# Reshaping a nanobody interface with translation initiation factor 1A

The surface this nanobody covers on translation initiation factor 1A from Thermoplasmata is made mostly of β-strands, where hydrophobic side chains lie among polar and charged ones. Neighbouring loops, including the end of the target chain, complete the site.

Target sequence: MFAIADQLLGGSRIHVVCDDKKSRMARIPGKMKRKARVRAGDLLIIRPWDIQDEKADIVFRYSRTQASSLSRRKMLPEEINVF

Starting nanobody: EVQLVESGGGLVQPGGSLRLSCAASGFTFSKKWLYWVRQAPGKGLEWVATITSDGSDKYYVDSVKGRFTISRDNAKKSLYLQMNSLRAEDTAVYYCARERTPRELSNSPPFSLAYRGQGTLVTVSS

Predicted structure:
């Protein structure tokens, strides 16, 4: 599902606001931490955990250019279409 | 209009305790994740703690784990931070803040004044 990063909370944790209108605590993969740091306002793909739905893993991070392109192409859900 | 008002700061010796409060209005308090953040003199903002909407999960920066406890009372629209075993490095202005909606994220920088209070000063000094 799509999400937007609200705040980085240290230690690989990000508070995200998701396209289902829920907030979740998302984990940043180790590879993302080194090369492409997640920043507040970034468009993300997340995968909620099966048992603890308020937690998620980040699967992908879009660049600002990619997020804008998706918005212009009307590919973003209305709840998070702010690009 | 979102309003957040912090209180409970003061001067305390190392090892002491303080309890901060935050009174909130202008939004549906029980539906928002809340934060405590702090700003030490001459430093940037540092995230301290987060609490989920129903209070079921709490998260802390490593430097305060075991010493600080975040809590909320949704009936009173209030957020709290219990600070124990205070250290000199805890000296800062403490702010409460609420999570932003996607629209607010596009319109405001992180922790803008519109979504946090004016702060309460905590001084830990021997």

Nothing here has been assayed: all structures and all effects on binding are computed predictions.

At the start, binder W33 and Y35 of CDR1 and E99 of CDR3 gather around target H15. Further along CDR3, R100 pairs with target D6, while P102, L105 and S106 cover a hydrophobic patch of target I4, V17, I80 and V82. Each mutant is compared with the parent sequence, meaning the best design up to that point. Substitutions always refer to the binder.

## 1. W33H+E99Q

As a result of W33H+E99Q, much predicted affinity is lost. In the parent sequence, W33 lies against target H15, S23, R24 and M25, and E99 hydrogen-bonds to target H15 and S23. The substitutions shrink the ring and remove a charge at the same site. The mutant cannot be placed reliably, so its contacts are unknown, and neither substitution can be singled out.

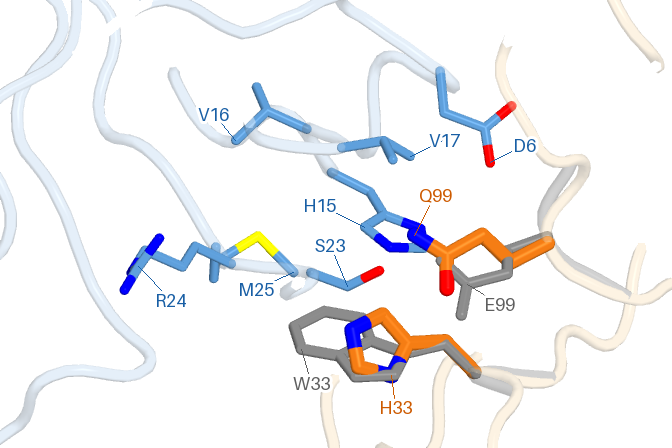
W33H+E99Q laid onto the parent pose near target H15, S23 and M25, with old side chains gray, new ones orange and target residues blue. In every panel, a dashed line is a polar contact in that particular model; the text counts only contacts that most of the models share.

## 2. E99T+P102Y+R103F

With E99T+P102Y+R103F, predicted affinity falls steeply. Binder P102 normally nestles among target I4, V17 and I80, while R103 only grazes target V82. No dependable pose emerges for the mutant. Two new aromatic rings may be hard to fit, or threonine may fall short of the partners of E99.

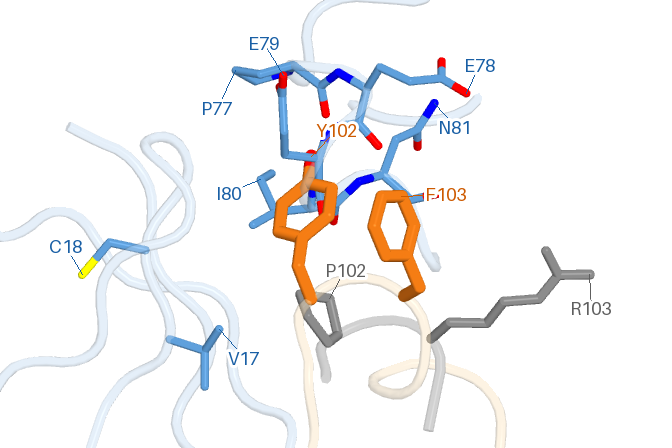
P102Y and R103F laid onto the parent pose beside target V17, E79, I80 and N81.

## 3. R100Y

With R100Y, modelled binding comes out weaker than for the parent sequence. Binder R100 holds target D6 through a salt bridge and hydrogen bonds involving both backbones. Tyrosine cannot supply the positive charge, a plausible cause, although the mutant's pose is too uncertain to confirm it.

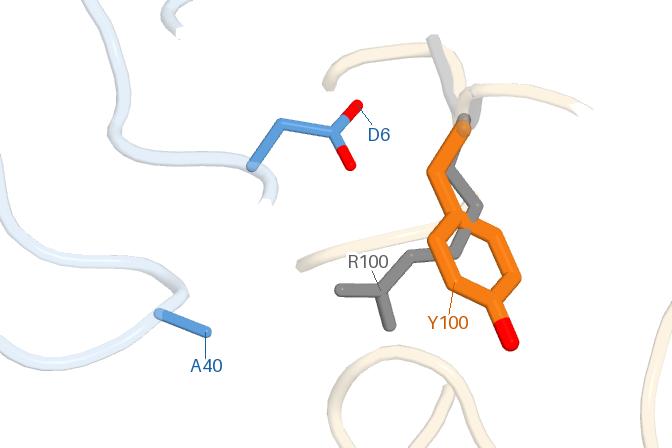
R100Y beside target D6 and A40.

## 4. L105I

Applied to the parent sequence, L105I is predicted to favor binding. Both side chains rest on target I4 and D6, but isoleucine branches closer to the backbone and may fit this strand better. A close approach between the negative charges of binder E99 and target D6 also disappears, which could help. L105I is carried forward.

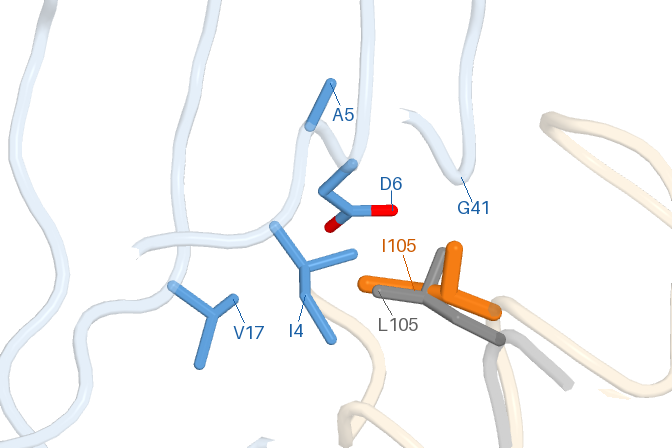
L105I with target I4, D6 and V17.

## 5. Y35N+E99H+P102F

The computed outcome of Y35N+E99H+P102F is a loss in target engagement. Binder Y35 touches target Q7, L9 and H15 and hydrogen-bonds to the last, whereas asparagine keeps no lasting contact. Binder H99 bonds to target D6 instead of S23 while retaining H15, and F102 extends to target C18 and E79. These additions apparently fail to offset the losses, which include the backbone bond from R100 to target D6.

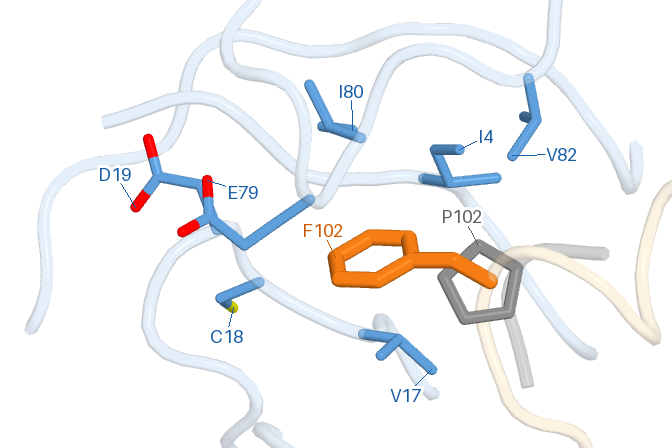
P102F among target I4, V17, C18, E79 and I80.

## 6. E99D+L113P

As a result of E99D+L113P, predicted affinity is gained. The shorter D99 keeps its hydrogen bond to target S23 but leaves target H15. Neither residue at binder position 113 makes a stable contact, so any effect of proline is probably indirect, through the shape of CDR3. Elsewhere, the backbone of binder F111 gains a bond to target Q7, and W33 reaches target E54. The credit cannot be divided, and both substitutions join the parent sequence.

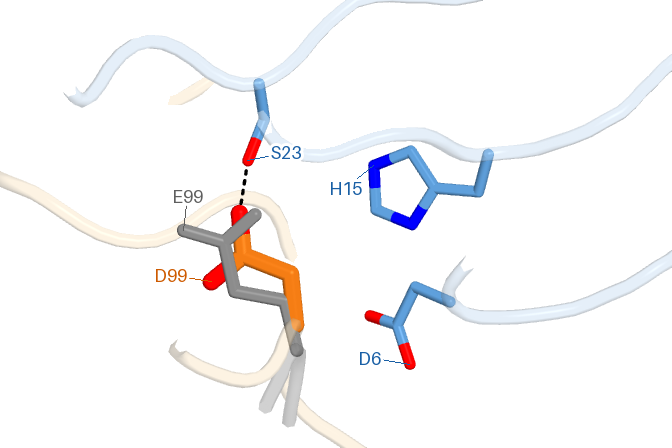
E99D near target D6, H15 and S23.

## 7. S106V

With S106V, the binder's expected affinity falls. Valine lies against target V82 just as serine does, and binder I105 now reaches target V17. However, two backbone hydrogen bonds vanish, from binder R100 to target D6 and from binder F111 to target Q7. In this sequence context, the branched side chain may unsettle the loop.

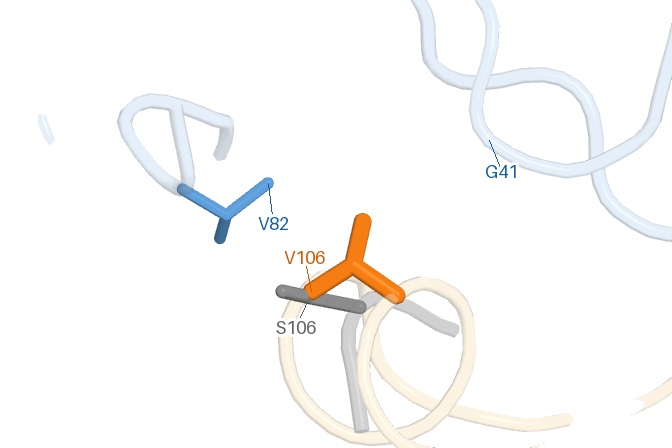
S106V beside target G41 and V82.

## 8. P110V

With P110V, computed binding comes out weaker than for the parent sequence. Either residue contacts target A40, but binder Y60 and F111 lose their backbone bonds to target R13 and Q7, respectively. Proline restricts backbone rotation, so it may help hold its neighbours in position.

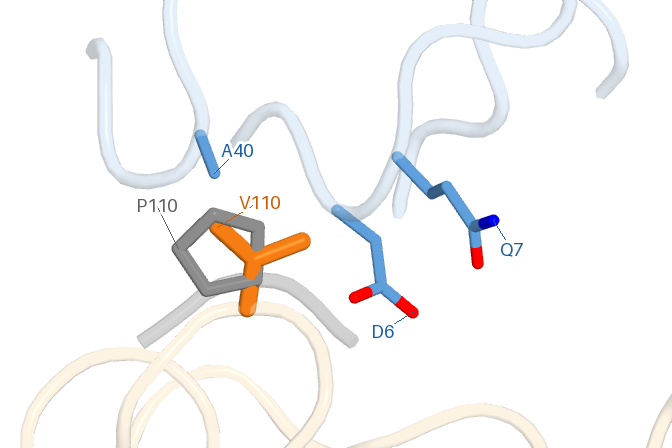
P110V near target D6, Q7 and A40.

## 9. K31S+D99E+S106V

Applied to the parent sequence, K31S+D99E+S106V favors binding in the model. Binder position 31 has no persistent partner before or after. Glutamate at 99 regains target H15 while still bonding to S23, and V106 now covers target F83 as well as V82. Binder T50 and Y59 also settle against target L9, and W47 against target Q7, though some packing with target E54 and K55 goes.

S106V alone is unfavorable in mutant 7, so either its effect depends on context or the other substitutions outweigh it. All three are carried forward.

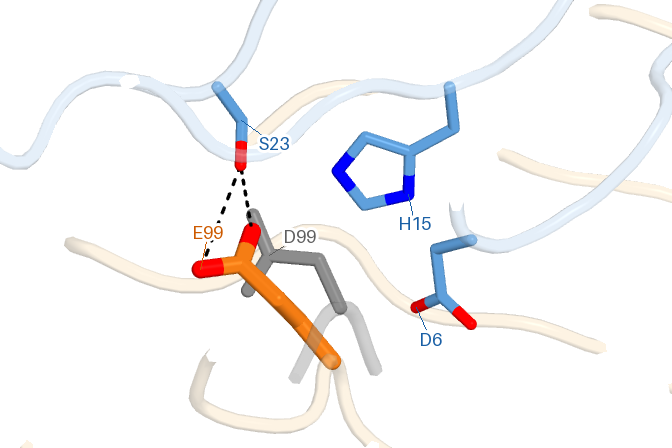
D99E with target D6, H15 and S23.

## 10. W33F

The predicted outcome of W33F is a large loss of binding. Phenylalanine meets the same target residues as tryptophan, H15, S23, R24 and M25, so those contacts alone do not explain the drop. The smaller ring may cover them less fully. Binder D54 also comes near the like charge of target E54, although two other like-charge pairings disappear.

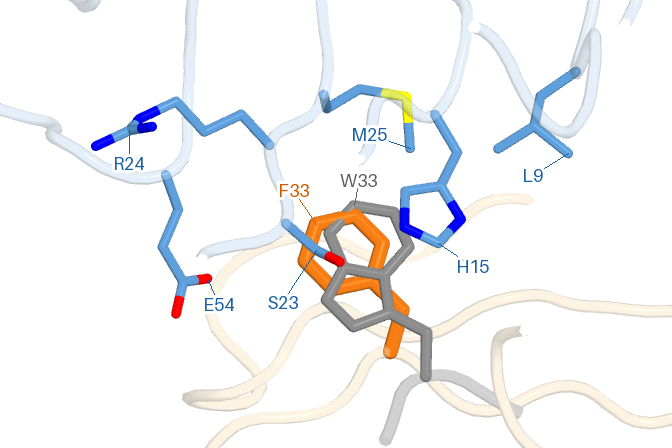
W33F against target H15, S23, R24 and M25.

## 11. W33D+F111R

Relative to the parent sequence, W33D+F111R makes the modelled interaction far weaker. Charged side chains replace two aromatic ones, W33 over the patch around target M25 and F111 against target Q7. The mutant has no trustworthy pose, but the loss of tryptophan's broad surface is a likely contributor given mutant 10.

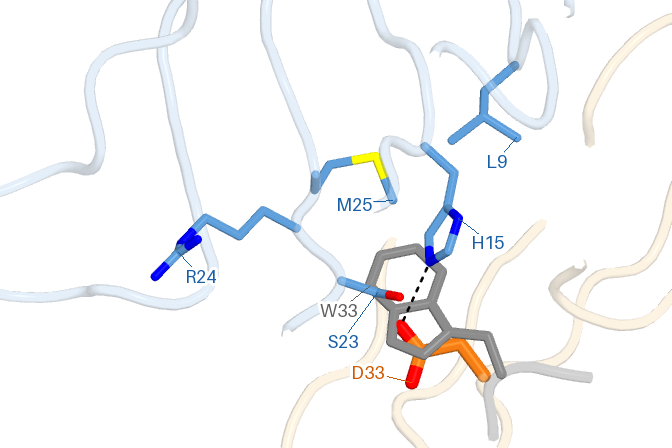
W33D near target L9, H15, R24 and M25.

## 12. T50A+P102S

As a result of T50A+P102S, predicted affinity is essentially neither gained nor lost. Alanine retains little of threonine's contact with target L9. Serine gives up proline's contacts with target I4, V17 and V82, but keeps I80 and hydrogen-bonds to the backbone of target E79. That bond, with a new one from binder E99 to target H15, may compensate for the lost packing. The parent sequence is retained.

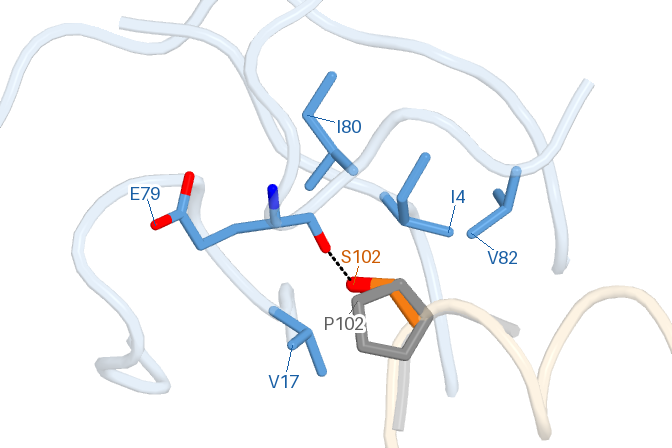
P102S among target I4, V17, E79 and I80.

## 13. P102F+F111L+P113S

With P102F+F111L+P113S, computed affinity falls. Binder F102 again adds target C18 and E79 to its contacts, while L111 nearly loses hold of target Q7. Position 113 still has no regular partner, though serine may loosen the loop. The cause is not isolated, but as in mutant 5, a wider footprint at 102 does not guarantee a better design.

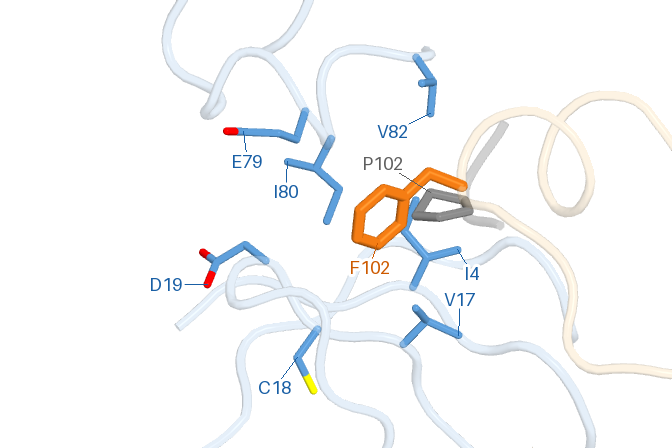
P102F with target V17, C18, E79, I80 and V82.

## 14. F111N

With F111N, predicted binding comes out about equal to that of the parent sequence. The ring's packing against target Q7 is exchanged for a hydrogen bond, a natural pairing between two amides. Meanwhile, binder E99 takes over from Y35 in bonding to target H15. Position 111 seems able to engage its partner either way, and the substitution is not carried forward.

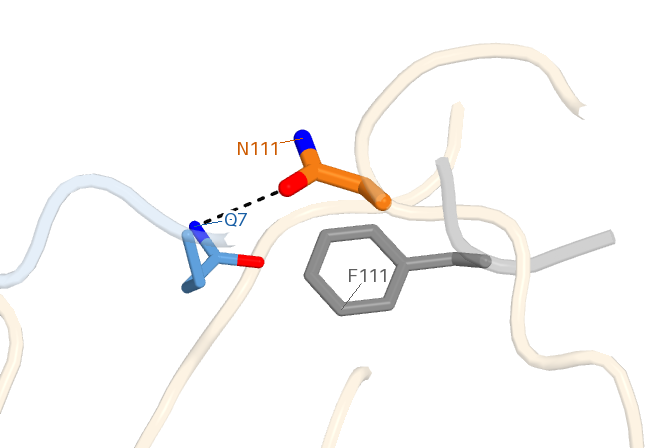
F111N beside target Q7.

## 15. Y35Q+D57Y+E99G

Applied to the parent sequence, Y35Q+D57Y+E99G is expected to disfavor binding strongly. Binder Q35 loses target H15 and only brushes Q7, while glycine removes the side chain that reaches target H15 and S23. In CDR2, Y57 escapes the like charge of target E54 and bonds to target Q52, but trades a salt bridge with target K55 for simple packing. The whole pose shifts, perhaps because several polar anchors go at once.

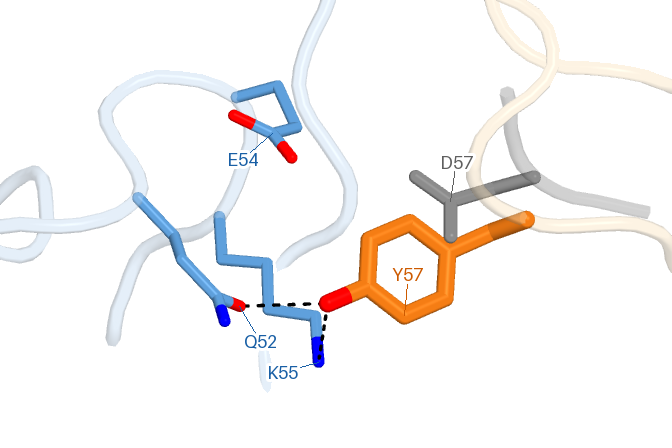
D57Y near target Q52, E54 and K55.

## 16. W33S+R103E

The modelled outcome of W33S+R103E is a large loss in engagement. Serine hydrogen-bonds to target H15 but leaves the rest of tryptophan's patch uncovered, and binder T50 and Y59 lose target L9. Binder E103 still touches target V82 despite the reversed charge. The result fits the other replacements of W33, although R103E may contribute.

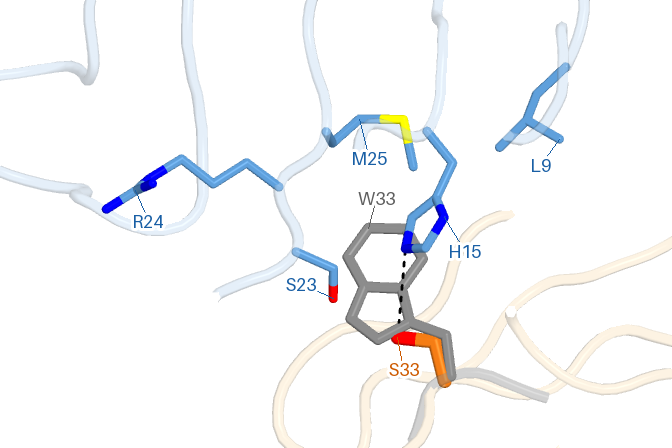
W33S with target L9, H15, S23 and M25.

## 17. R103A+F111M

Relative to the parent sequence, R103A+F111M makes the predicted interaction much weaker. Alanine scarcely reaches target V82, against which arginine's long side chain rests, and methionine keeps only a trace of the contact with target Q7. Binder R100 regains a backbone bond to target D6, apparently too little to make up for loosening CDR3 at two points.

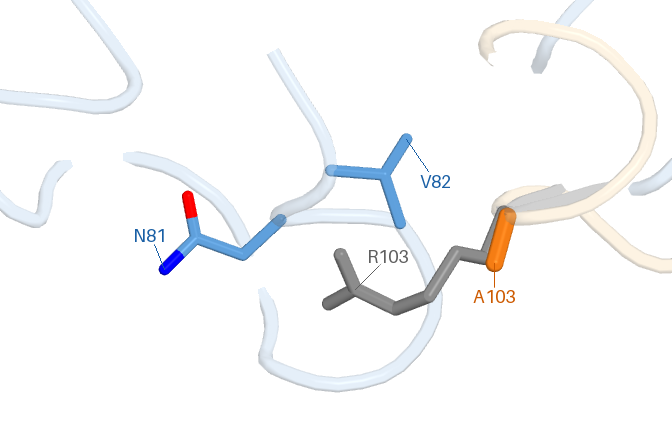
R103A beside target N81 and V82.

## The resulting design and what the target wants

Mutant 9 is the best of the series, with predicted binding far better than at the start. It differs from the starting nanobody by K31S+L105I+S106V+L113P, position 99 having returned to glutamate.

Final nanobody: EVQLVESGGGLVQPGGSLRLSCAASGFTFSSKWLYWVRQAPGKGLEWVATITSDGSDKYYVDSVKGRFTISRDNAKKSLYLQMNSLRAEDTAVYYCARERTPREIVNSPPFSPAYRGQGTLVTVSS

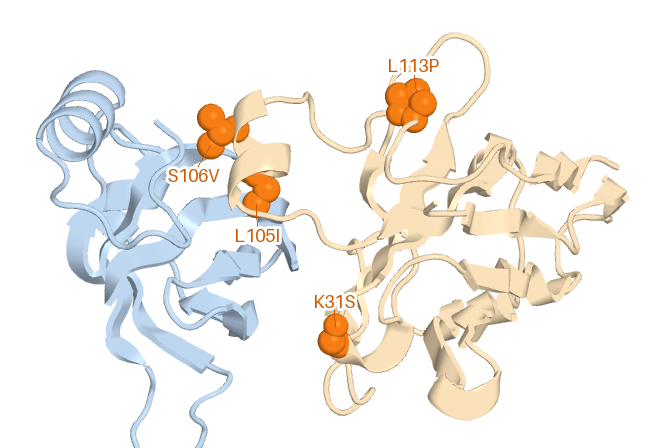
The final complex, with the target pale blue, the binder pale orange and side chains that differ from the start as orange spheres.

The predictions most clearly favor tryptophan at binder position 33, spread across target H15, S23, R24 and M25. Every mutant lacking it fares far worse, even with phenylalanine in its place. Around it, the leading designs keep Y35 against target H15, an acidic residue at 99 bonded to target S23, and R100 paired with target D6.

Over the target's hydrophobic patch, the predictions favor isoleucine at binder position 105, while valine at 106 succeeds only in combination. Position 102 suits proline and appears to tolerate serine. Position 111 accepts phenylalanine or asparagine, both of which engage target Q7. Proline is preferred to valine at 110, and proline at 113 accompanies a gain without being isolated.

The predictions argue against shrinking W33 or giving up the salt bridge of R100. On evidence from combined substitutions only, they also discourage aromatic rings at binder position 102, smaller polar residues at 35, and side chains at 103 and 111 that let go of target V82 and Q7.